# Nanobody substitutions against an HPr family protein

The target, an HPr family phosphocarrier protein from Desulfosarcina: MSTRTITLQIVNALGLHARPAAQLAQLAGRAKGGVWIARGAEKINAGSLLDILTLGCMQGETITLSADDTADLDILEQMAGLVRSGFGEP

The starting binder, a 124-residue nanobody: QVQLQESGGGLVQAGGSLRLSCAASGRGFILYMMGWFRQAPGKEREFVATVVVKGSPPVYADFVKGRFTLSRDNAKNMVYLQMNSLKPEDTAVYYCGALFRALSGGAGDRFFYWGQGTQVTVSS

Predicted starting complex, target first:
């Protein structure tokens, strides 16, 4: 089965600090299967706030969101929406 | 070398207060974010409060709501967690965590450090 992926650039000045990380982890936690965030070769479980923080994504960096289960594509799109909007931060 | 040093834990009765401190030091790196996390027996480590050093307000976990206040001393690279109205369910080891970025500025030069933890015990 082909896993949908969405590649995005971090646009908010402070990157994936605790507030954005918590927003992403909450969405990913509603998923039926695995939902992932990758930066380069490093891939982590998007449902883990701590893993997102330790990934350390900063403004201007490229991340890839992915979902293992097609039932979670709506969650993936919602996560992409947060990233595109800069999590409501400048 | 990067170091995180926590202090201020202890035993307190329910309703009481404690103030935790964490000092960060290191050469060749820029401190980007600091905060407090906690781990109760049999549970996963969870976020409590964090701040990005360069200027957003602190962010708190939902369970904190008004009881804990994170503050900073930028000159000393310290953060403090003032914990008020403590409850038995706040009993945990509290860890300082910090994200550092290398001074050279390369995108891959970052790391997250944990302190050793300080025990907070809230008795009923």
């Amino acid at each position: 089965m082909s896993t949908r992926t969405i590649t995005l650039q971090i646009v908010n000045a402070l990157g994936l600090h605790a507030r954005p990380a918590a927003q992403l982890a909450q969405l990913a936690g509603r998923a039926k299967g695995g939902v992932w965030i990758a930066r380069g070769a490093e891939k982590i479980n998007a449902g883990s706030l701590l893993d997102i923080l330790t990934l350390g994504c900063m403004q201007g960096e490229t991340i890839t969101l992915s979902a293992d289960d097609t039932a979670d594509l709506d969650i993936l799109e919602q996560m992409a929406g947060l990233v595109r909007s800069g999590f409501g931060e400048p | 070398q990067v170091q995180l040093q926590e202090s201020g834990g202890g035993l307190v009765q329910a309703g009481g207060s404690l103030r935790l401190s964490c000092a960060a030091s290191g050469r060749g790196f820029i401190l980007y974010m600091m905060g407090w996390f906690r781990q109760a027996p049999g549970k996963e480590r969870e976020f409590v409060a964090t701040v990005v050093v360069k200027g957003s307000p602190p962010v708190y976990a939902d369970f904190v709501k008004g009881r804990f206040t994170l503050s900073r001393d930028n000159a000393k690279n310290m953060v403090y967690l003032q914990m008020n109205s403590l409850k038995p369910e706040d009993t945990a080891v509290y860890y300082c965590g910090a994200l550092f970025r290398a001074l050279s500025g390369g995108a891959g030069d970052r790391f997250f450090y944990w302190g050793q933890g300080t025990q907070v015990t809230v008795s009923s």

The site spans the target's helical residues A18, R19, L49, L50, L53 and T54, loop residues A13, L14, H17, G56, C57 and M58, and strand residues R39 and E61. The binder's framework covers the helical leucines, CDR1 and CDR2 meet the region around target H17, and CDR3 reaches target G56, M58 and E61. Numbering is sequential along each chain and follows no antibody scheme.

Nothing here is measured: all structures and effects on binding are a model's predictions. Each step changes the working design, the best binder so far, and its substitutions carry forward only if they improve on it.

## Step 1

Q: Binder Y32 hydrogen-bonds to the backbone of target L14, and binder V52 rests against target L14 and H17. How does a variant with Y32->D and V52->T fare against the starting design?

A: It is predicted to fare worse. No reliable pose emerges, so its contacts are unknown. Both substitutions add polarity near a target leucine, which may be a poor match.

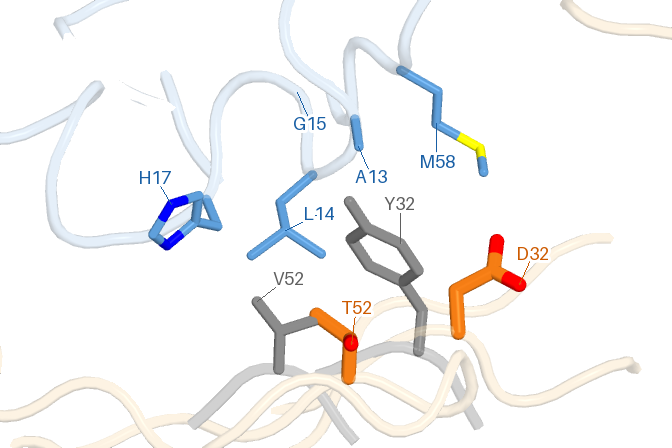
Y32->D and V52->T near target L14, H17 and M58, with old side chains gray, new ones orange and target residues blue. Only one of the repeated predictions is pictured each time, with dashes for its possible hydrogen bonds; the text goes by what most predictions agree on, which may be fewer bonds.

## Step 2

Q: Y32->N replaces that same hydrogen-bonding tyrosine, and S56->E replaces a CDR2 serine that grazes target L14. Would you keep this variant or drop it?

A: Either way, predicted binding hardly shifts, so the working design stays. Binder N32 brushes target M58, while binder E56 finds no lasting contact. The tyrosine's hydrogen bond appears dispensable.

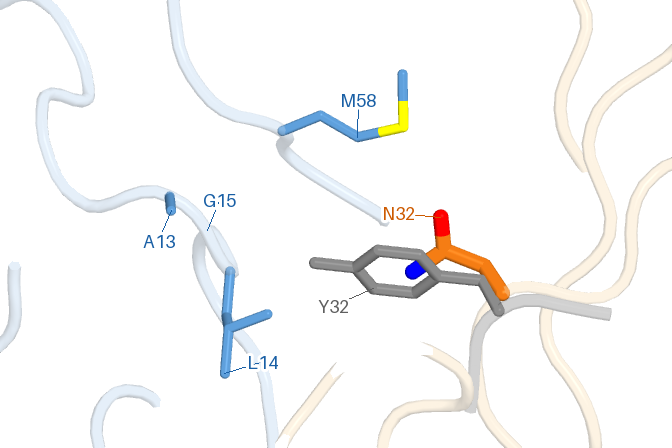
Y32->N beside target L14 and M58.

## Step 3

Q: In CDR3, R101 lies against target M58, and F112 against target L53 and T54. Is R101->P with F112->H an upgrade or a downgrade?

A: A large predicted downgrade, with no dependable pose. Proline may distort the loop, and histidine may be too polar for the helix surface, but the two effects cannot be separated.

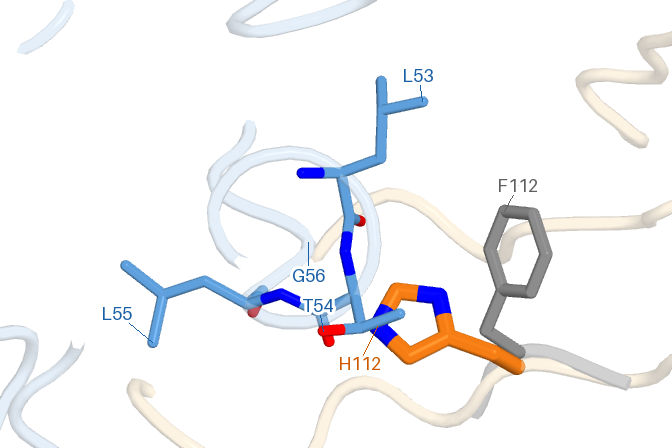
F112->H overlaid on the earlier pose, near target L53 and T54.

## Step 4

Q: Binder R110 touches target G56 and M58, hydrogen-bonds to the G56 backbone and forms a salt bridge with target E61, but sits near the like-charged target R39. Does R110->Q, with F112->Y at the contact with target L53 and T54, impair binding?

A: Yes, predicted binding is severely impaired, and the binder cannot be placed with confidence. The lost salt bridge or a poorly accommodated tyrosine hydroxyl could be responsible.

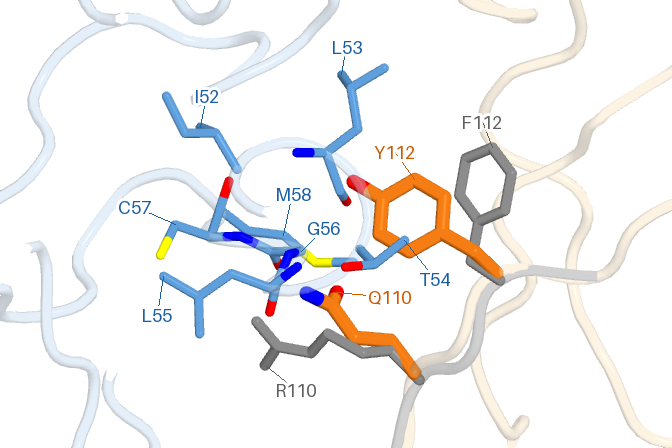
R110->Q and F112->Y overlaid on the earlier pose, near target L53, T54, G56 and M58.

## Step 5

Q: R110->Q returns beside target R39 and E61, now with A102->S at a CDR3 position lacking stable contact. How does this pair fare?

A: It is predicted to fare better and becomes the working design. Binder Q110 retains the contacts with target G56 and M58, including the backbone bond, and hydrogen-bonds to target E61. Binder S102 stays unengaged, and binder V59 loses contact with target R19.

Neutral glutamine plausibly preserves the useful bonding while removing repulsion from target R39. This also casts suspicion on F112->Y in step 4.

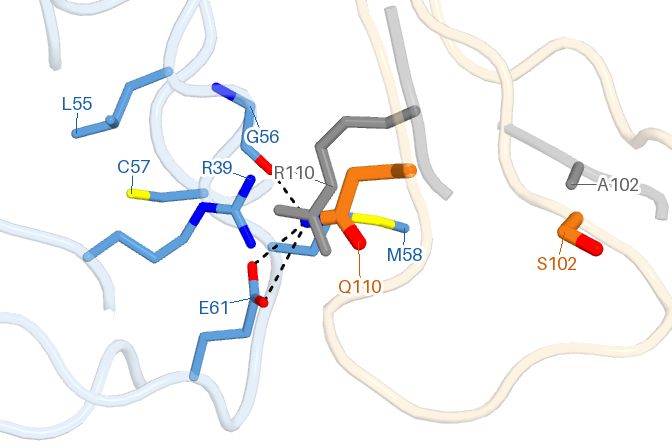
R110->Q and A102->S with target R39, G56, M58 and E61.

## Step 6

Q: Binder Y32 now leans on target M58, and binder F112 on target T54. Would you keep or drop Y32->R with F112->I?

A: Drop it; predicted binding suffers badly, and the pose is uncertain. A charge beside methionine may be unwelcome, or branched isoleucine may fail to replace a flat ring.

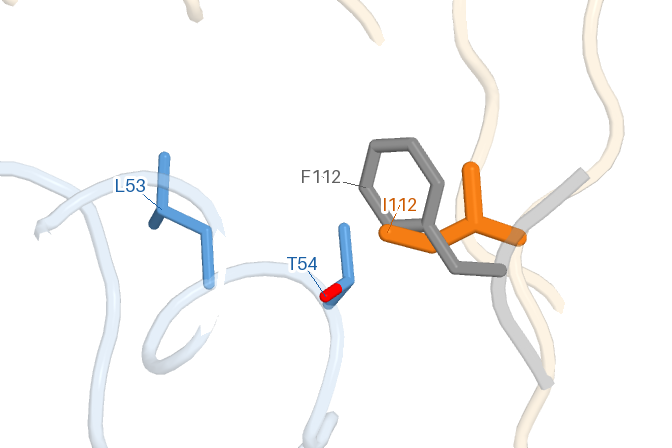
F112->I overlaid on the earlier pose, near target L53 and T54.

## Step 7

Q: Binder P57 in CDR2 has no lasting target contact, while binder R101 meets target M58. Is P57->D with R101->I an upgrade or a downgrade?

A: A predicted downgrade. Binder D57 remains unengaged and binder I101 still meets the methionine, so the contacts do not explain the loss.

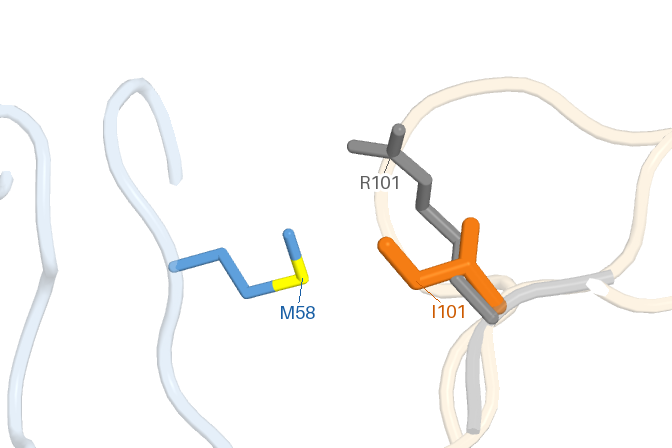
R101->I beside target M58.

## Step 8

Q: Binder Y32 contacts target M58, and L99 in CDR3 contacts target G56. In CDR2, G55 skims target L14 and K54 has no steady partner. Do Y32->G, K54->N, G55->V and L99->F together impair binding?

A: Yes, modelled binding falls sharply, leaving no trustworthy pose. Removing the tyrosine ring or crowding target G56 with phenylalanine are plausible causes, though neither is isolated.

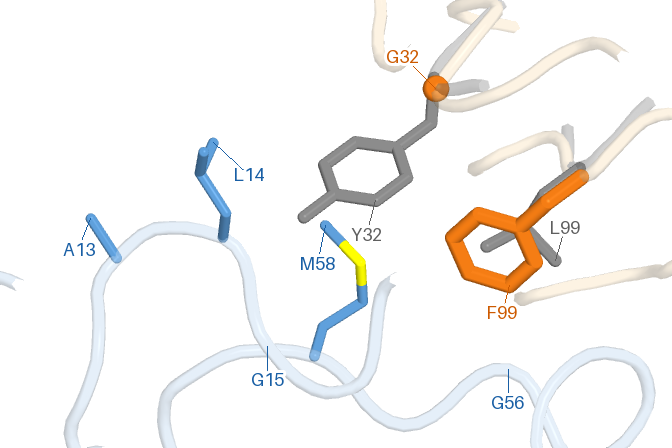
L99->F and Y32->G with target L14, G56 and M58.

## Step 9

Q: Binder S56 lightly touches target L14 and H17, and binder F112 sits on target T54. How does S56->D with F112->Y fare?

A: Far worse in the prediction, with no settled pose. Both variants carrying F112->Y do badly, suggesting that the hydroxyl fits poorly here, although the aspartate may contribute.

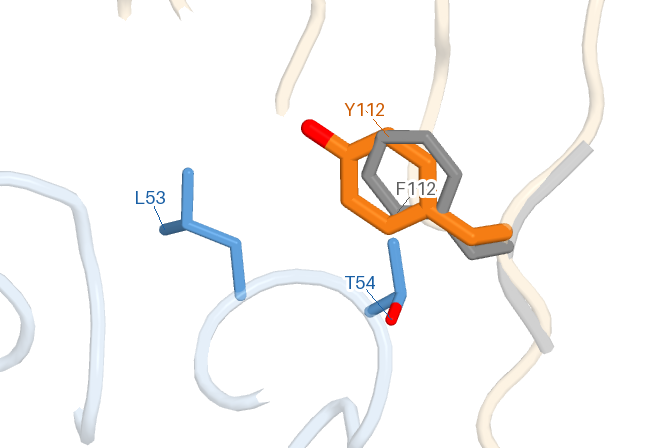
F112->Y overlaid on the earlier pose, near target L53 and T54.

## Step 10

Q: Y32->F removes the hydroxyl from the ring against target M58, and V59->L enlarges a CDR2 side chain against target A18. Keep or drop?

A: Drop it; computed binding suffers greatly, and the new contacts cannot be established. Since position 32 tolerates asparagine in step 2, crowding by the longer leucine seems the likelier cause.

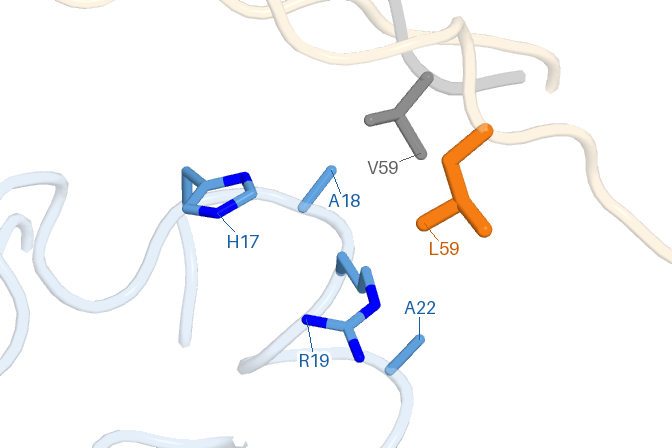
V59->L near target H17, A18, R19 and A22.

## Step 11

Q: S56->E alters the light contact with target L14 and H17, and R101->F alters the contact with target M58. Upgrade or downgrade?

A: A steep predicted downgrade, without a reliable pose. S56->E is tolerated in step 2, in a different combination, so the bulky ring at binder position 101 is the stronger suspect.

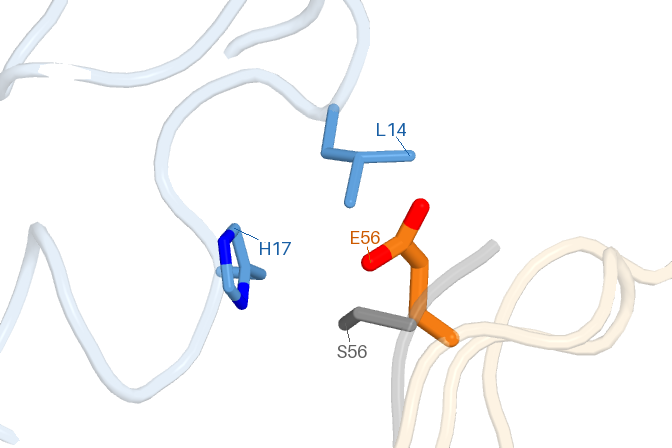
S56->E overlaid on the earlier pose, near target L14 and H17.

## Step 12

Q: In CDR1, Y32 rests on target M58 and M33 on target H17. Does Y32->W with M33->L impair binding?

A: No, it improves predicted binding, and both substitutions join the working design. Each new residue keeps its predecessor's partner. Tryptophan may cover the methionine more fully, and leucine may offer similar packing with less flexibility, but neither can be credited alone.

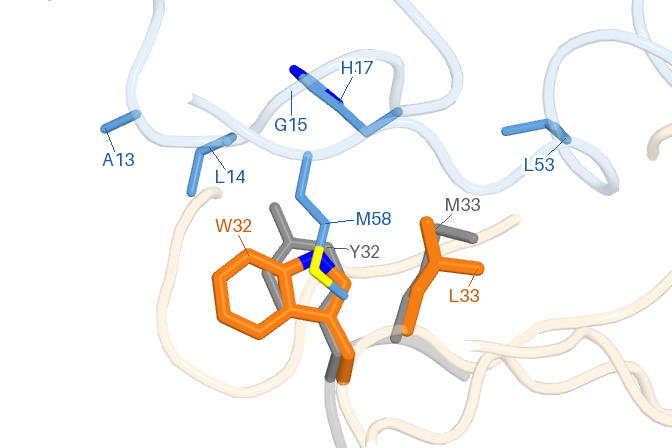
Y32->W and M33->L with target L14, H17, L53 and M58.

## Step 13

Q: Binder L33 and R101 contact target H17 and M58, respectively. Binder T50 grazes target A18, and binder G108 grazes target R39 and E61. How does the combination of L33->V, T50->Y, R101->A and G108->E fare?

A: It is predicted to fare much worse, and its placement is unresolved. Shortening side chains that make contact while enlarging others at the interface could create both gaps and clashes.

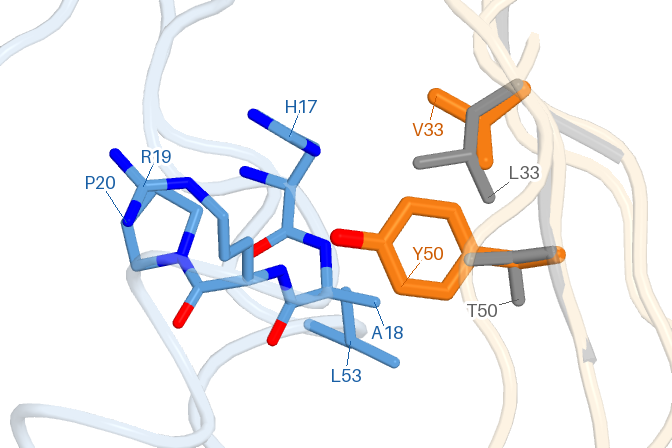
T50->Y and L33->V overlaid on the earlier pose, near target H17, A18 and L53.

## Step 14

Q: Binder G55 and P57 lack stable contacts, binder R101 lies on target M58, and binder A107 skims target E61. Would you keep or drop G55->S, P57->D, R101->I and A107->H?

A: Keep them; predicted binding improves, and all four enter the working design. Binder S55 brushes target L14, binder I101 holds the methionine contact, and binder D57 and H107 have no steady partners. Binder Q110 gains packing against target R39, which may help.

P57->D with R101->I loses in step 7, so the difference presumably comes from the two accompanying substitutions or the revised CDR1.

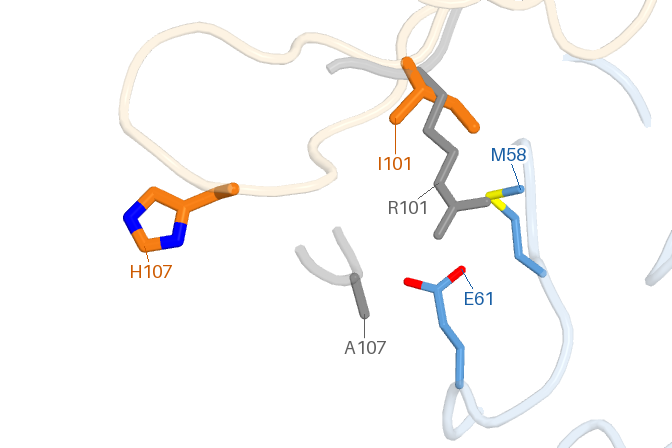
R101->I and A107->H with target M58 and E61.

## Step 15

Q: Neither I30 in CDR1 nor S56 in CDR2 now touches the target consistently. Is I30->V with S56->N an upgrade or a downgrade?

A: Neither; the prediction is a sideways move, and the working design stands. Binder S55 settles against target L14, but both new residues remain unengaged, which probably explains the similar result.

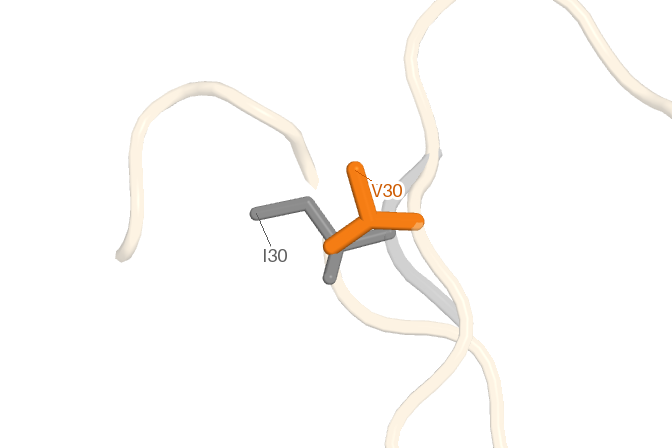
I30->V, with no target residue near enough to show.

## Step 16

Q: Binder L33, L99 and F112 contact target H17, G56 and T54, respectively, while binder T50 grazes target A18 and L53. Do L33->T, T50->V, L99->F and F112->L impair binding?

A: Yes, predicted binding is heavily impaired, and the pose shifts. Binder T33 now meets target A18, and binder F99 meets target L53. Binder V50 only brushes target A22 and L49, as binder L112 does target L50. Binder R45, V52 and V59 lose their respective contacts with target L50, H17 and A18. Reshaping so much of the central surface probably unseats the nanobody.

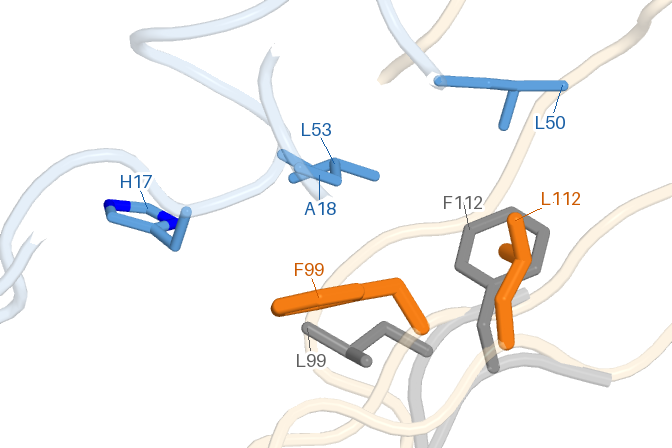
L99->F and F112->L near target H17, A18, L50 and L53, with the old binder overlaid on the new pose.

## Step 17

Q: Binder W32 lies against target L14 and M58. Binder Q110 touches target R39, G56 and M58, and hydrogen-bonds to target E61 and the G56 backbone. How does W32->P with Q110->R fare?

A: It is predicted to fare far worse. Binder P32 scarcely reaches target M58. Binder R110 keeps the backbone bond and regains the salt bridge with target E61, but again puts positive charge beside target R39. Lost ring packing and renewed repulsion may both contribute.

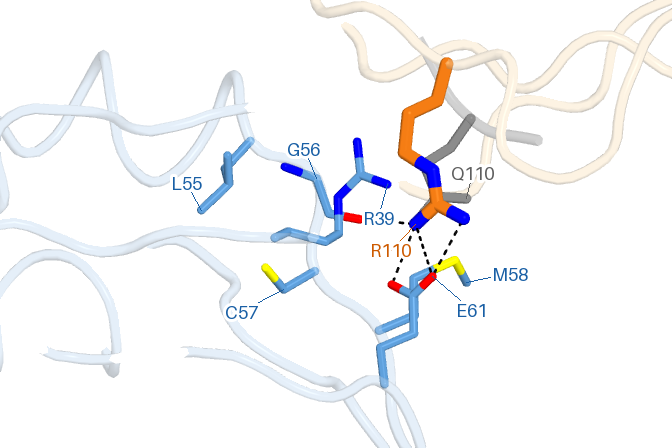
Q110->R with target R39, G56, M58 and E61.

## The final design and what the target favors

The best design is the one from step 14: QVQLQESGGGLVQAGGSLRLSCAASGRGFILWLMGWFRQAPGKEREFVATVVVKSSDPVYADFVKGRFTLSRDNAKNMVYLQMNSLKPEDTAVYYCGALFISLSGGHGDQFFYWGQGTQVTVSS

It carries Y32->W, M33->L, G55->S, P57->D, R101->I, A102->S, A107->H and R110->Q. Its predicted binding is far better than that of the starting design, and its interface is modelled with confidence.

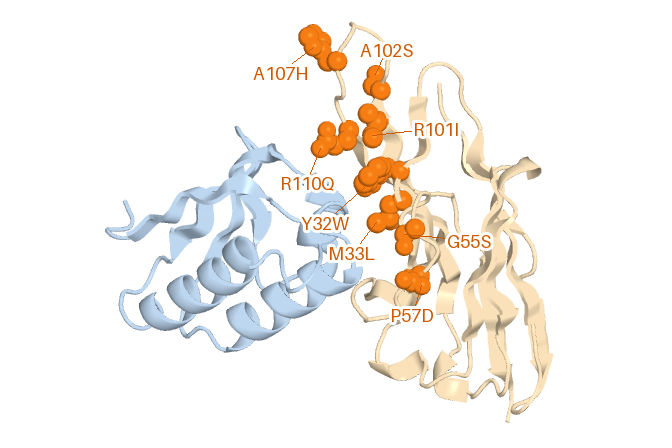
The final complex, with the target pale blue, the binder pale orange and side chains that differ from the start as orange spheres.

The predictions favor a largely hydrophobic binder face with a neutral polar edge, though no substitution is tested alone. Binder W32 supplies a broad ring against target L14 and M58, and binder I101 adds aliphatic contact with that methionine. Modest aliphatic side chains at binder L33, V52 and V59 cover target L14, H17, A18 and R19. Binder L99 fits against target G56, and binder F112 against target T54. Framework residues F37, R45, F47 and W114, never varied, cover the target's helical leucines. At the edge, binder Q110 offers hydrogen bonds without bringing a charge near target R39.

The predictions argue against replacing binder F112, since every variant with histidine, tyrosine, isoleucine or leucine there does far worse. More tentatively, they disfavor extra bulk at binder positions 50, 59 and 99, shorter branched residues at 33, aspartate, arginine, glycine or proline at 32, and a return to arginine at 110.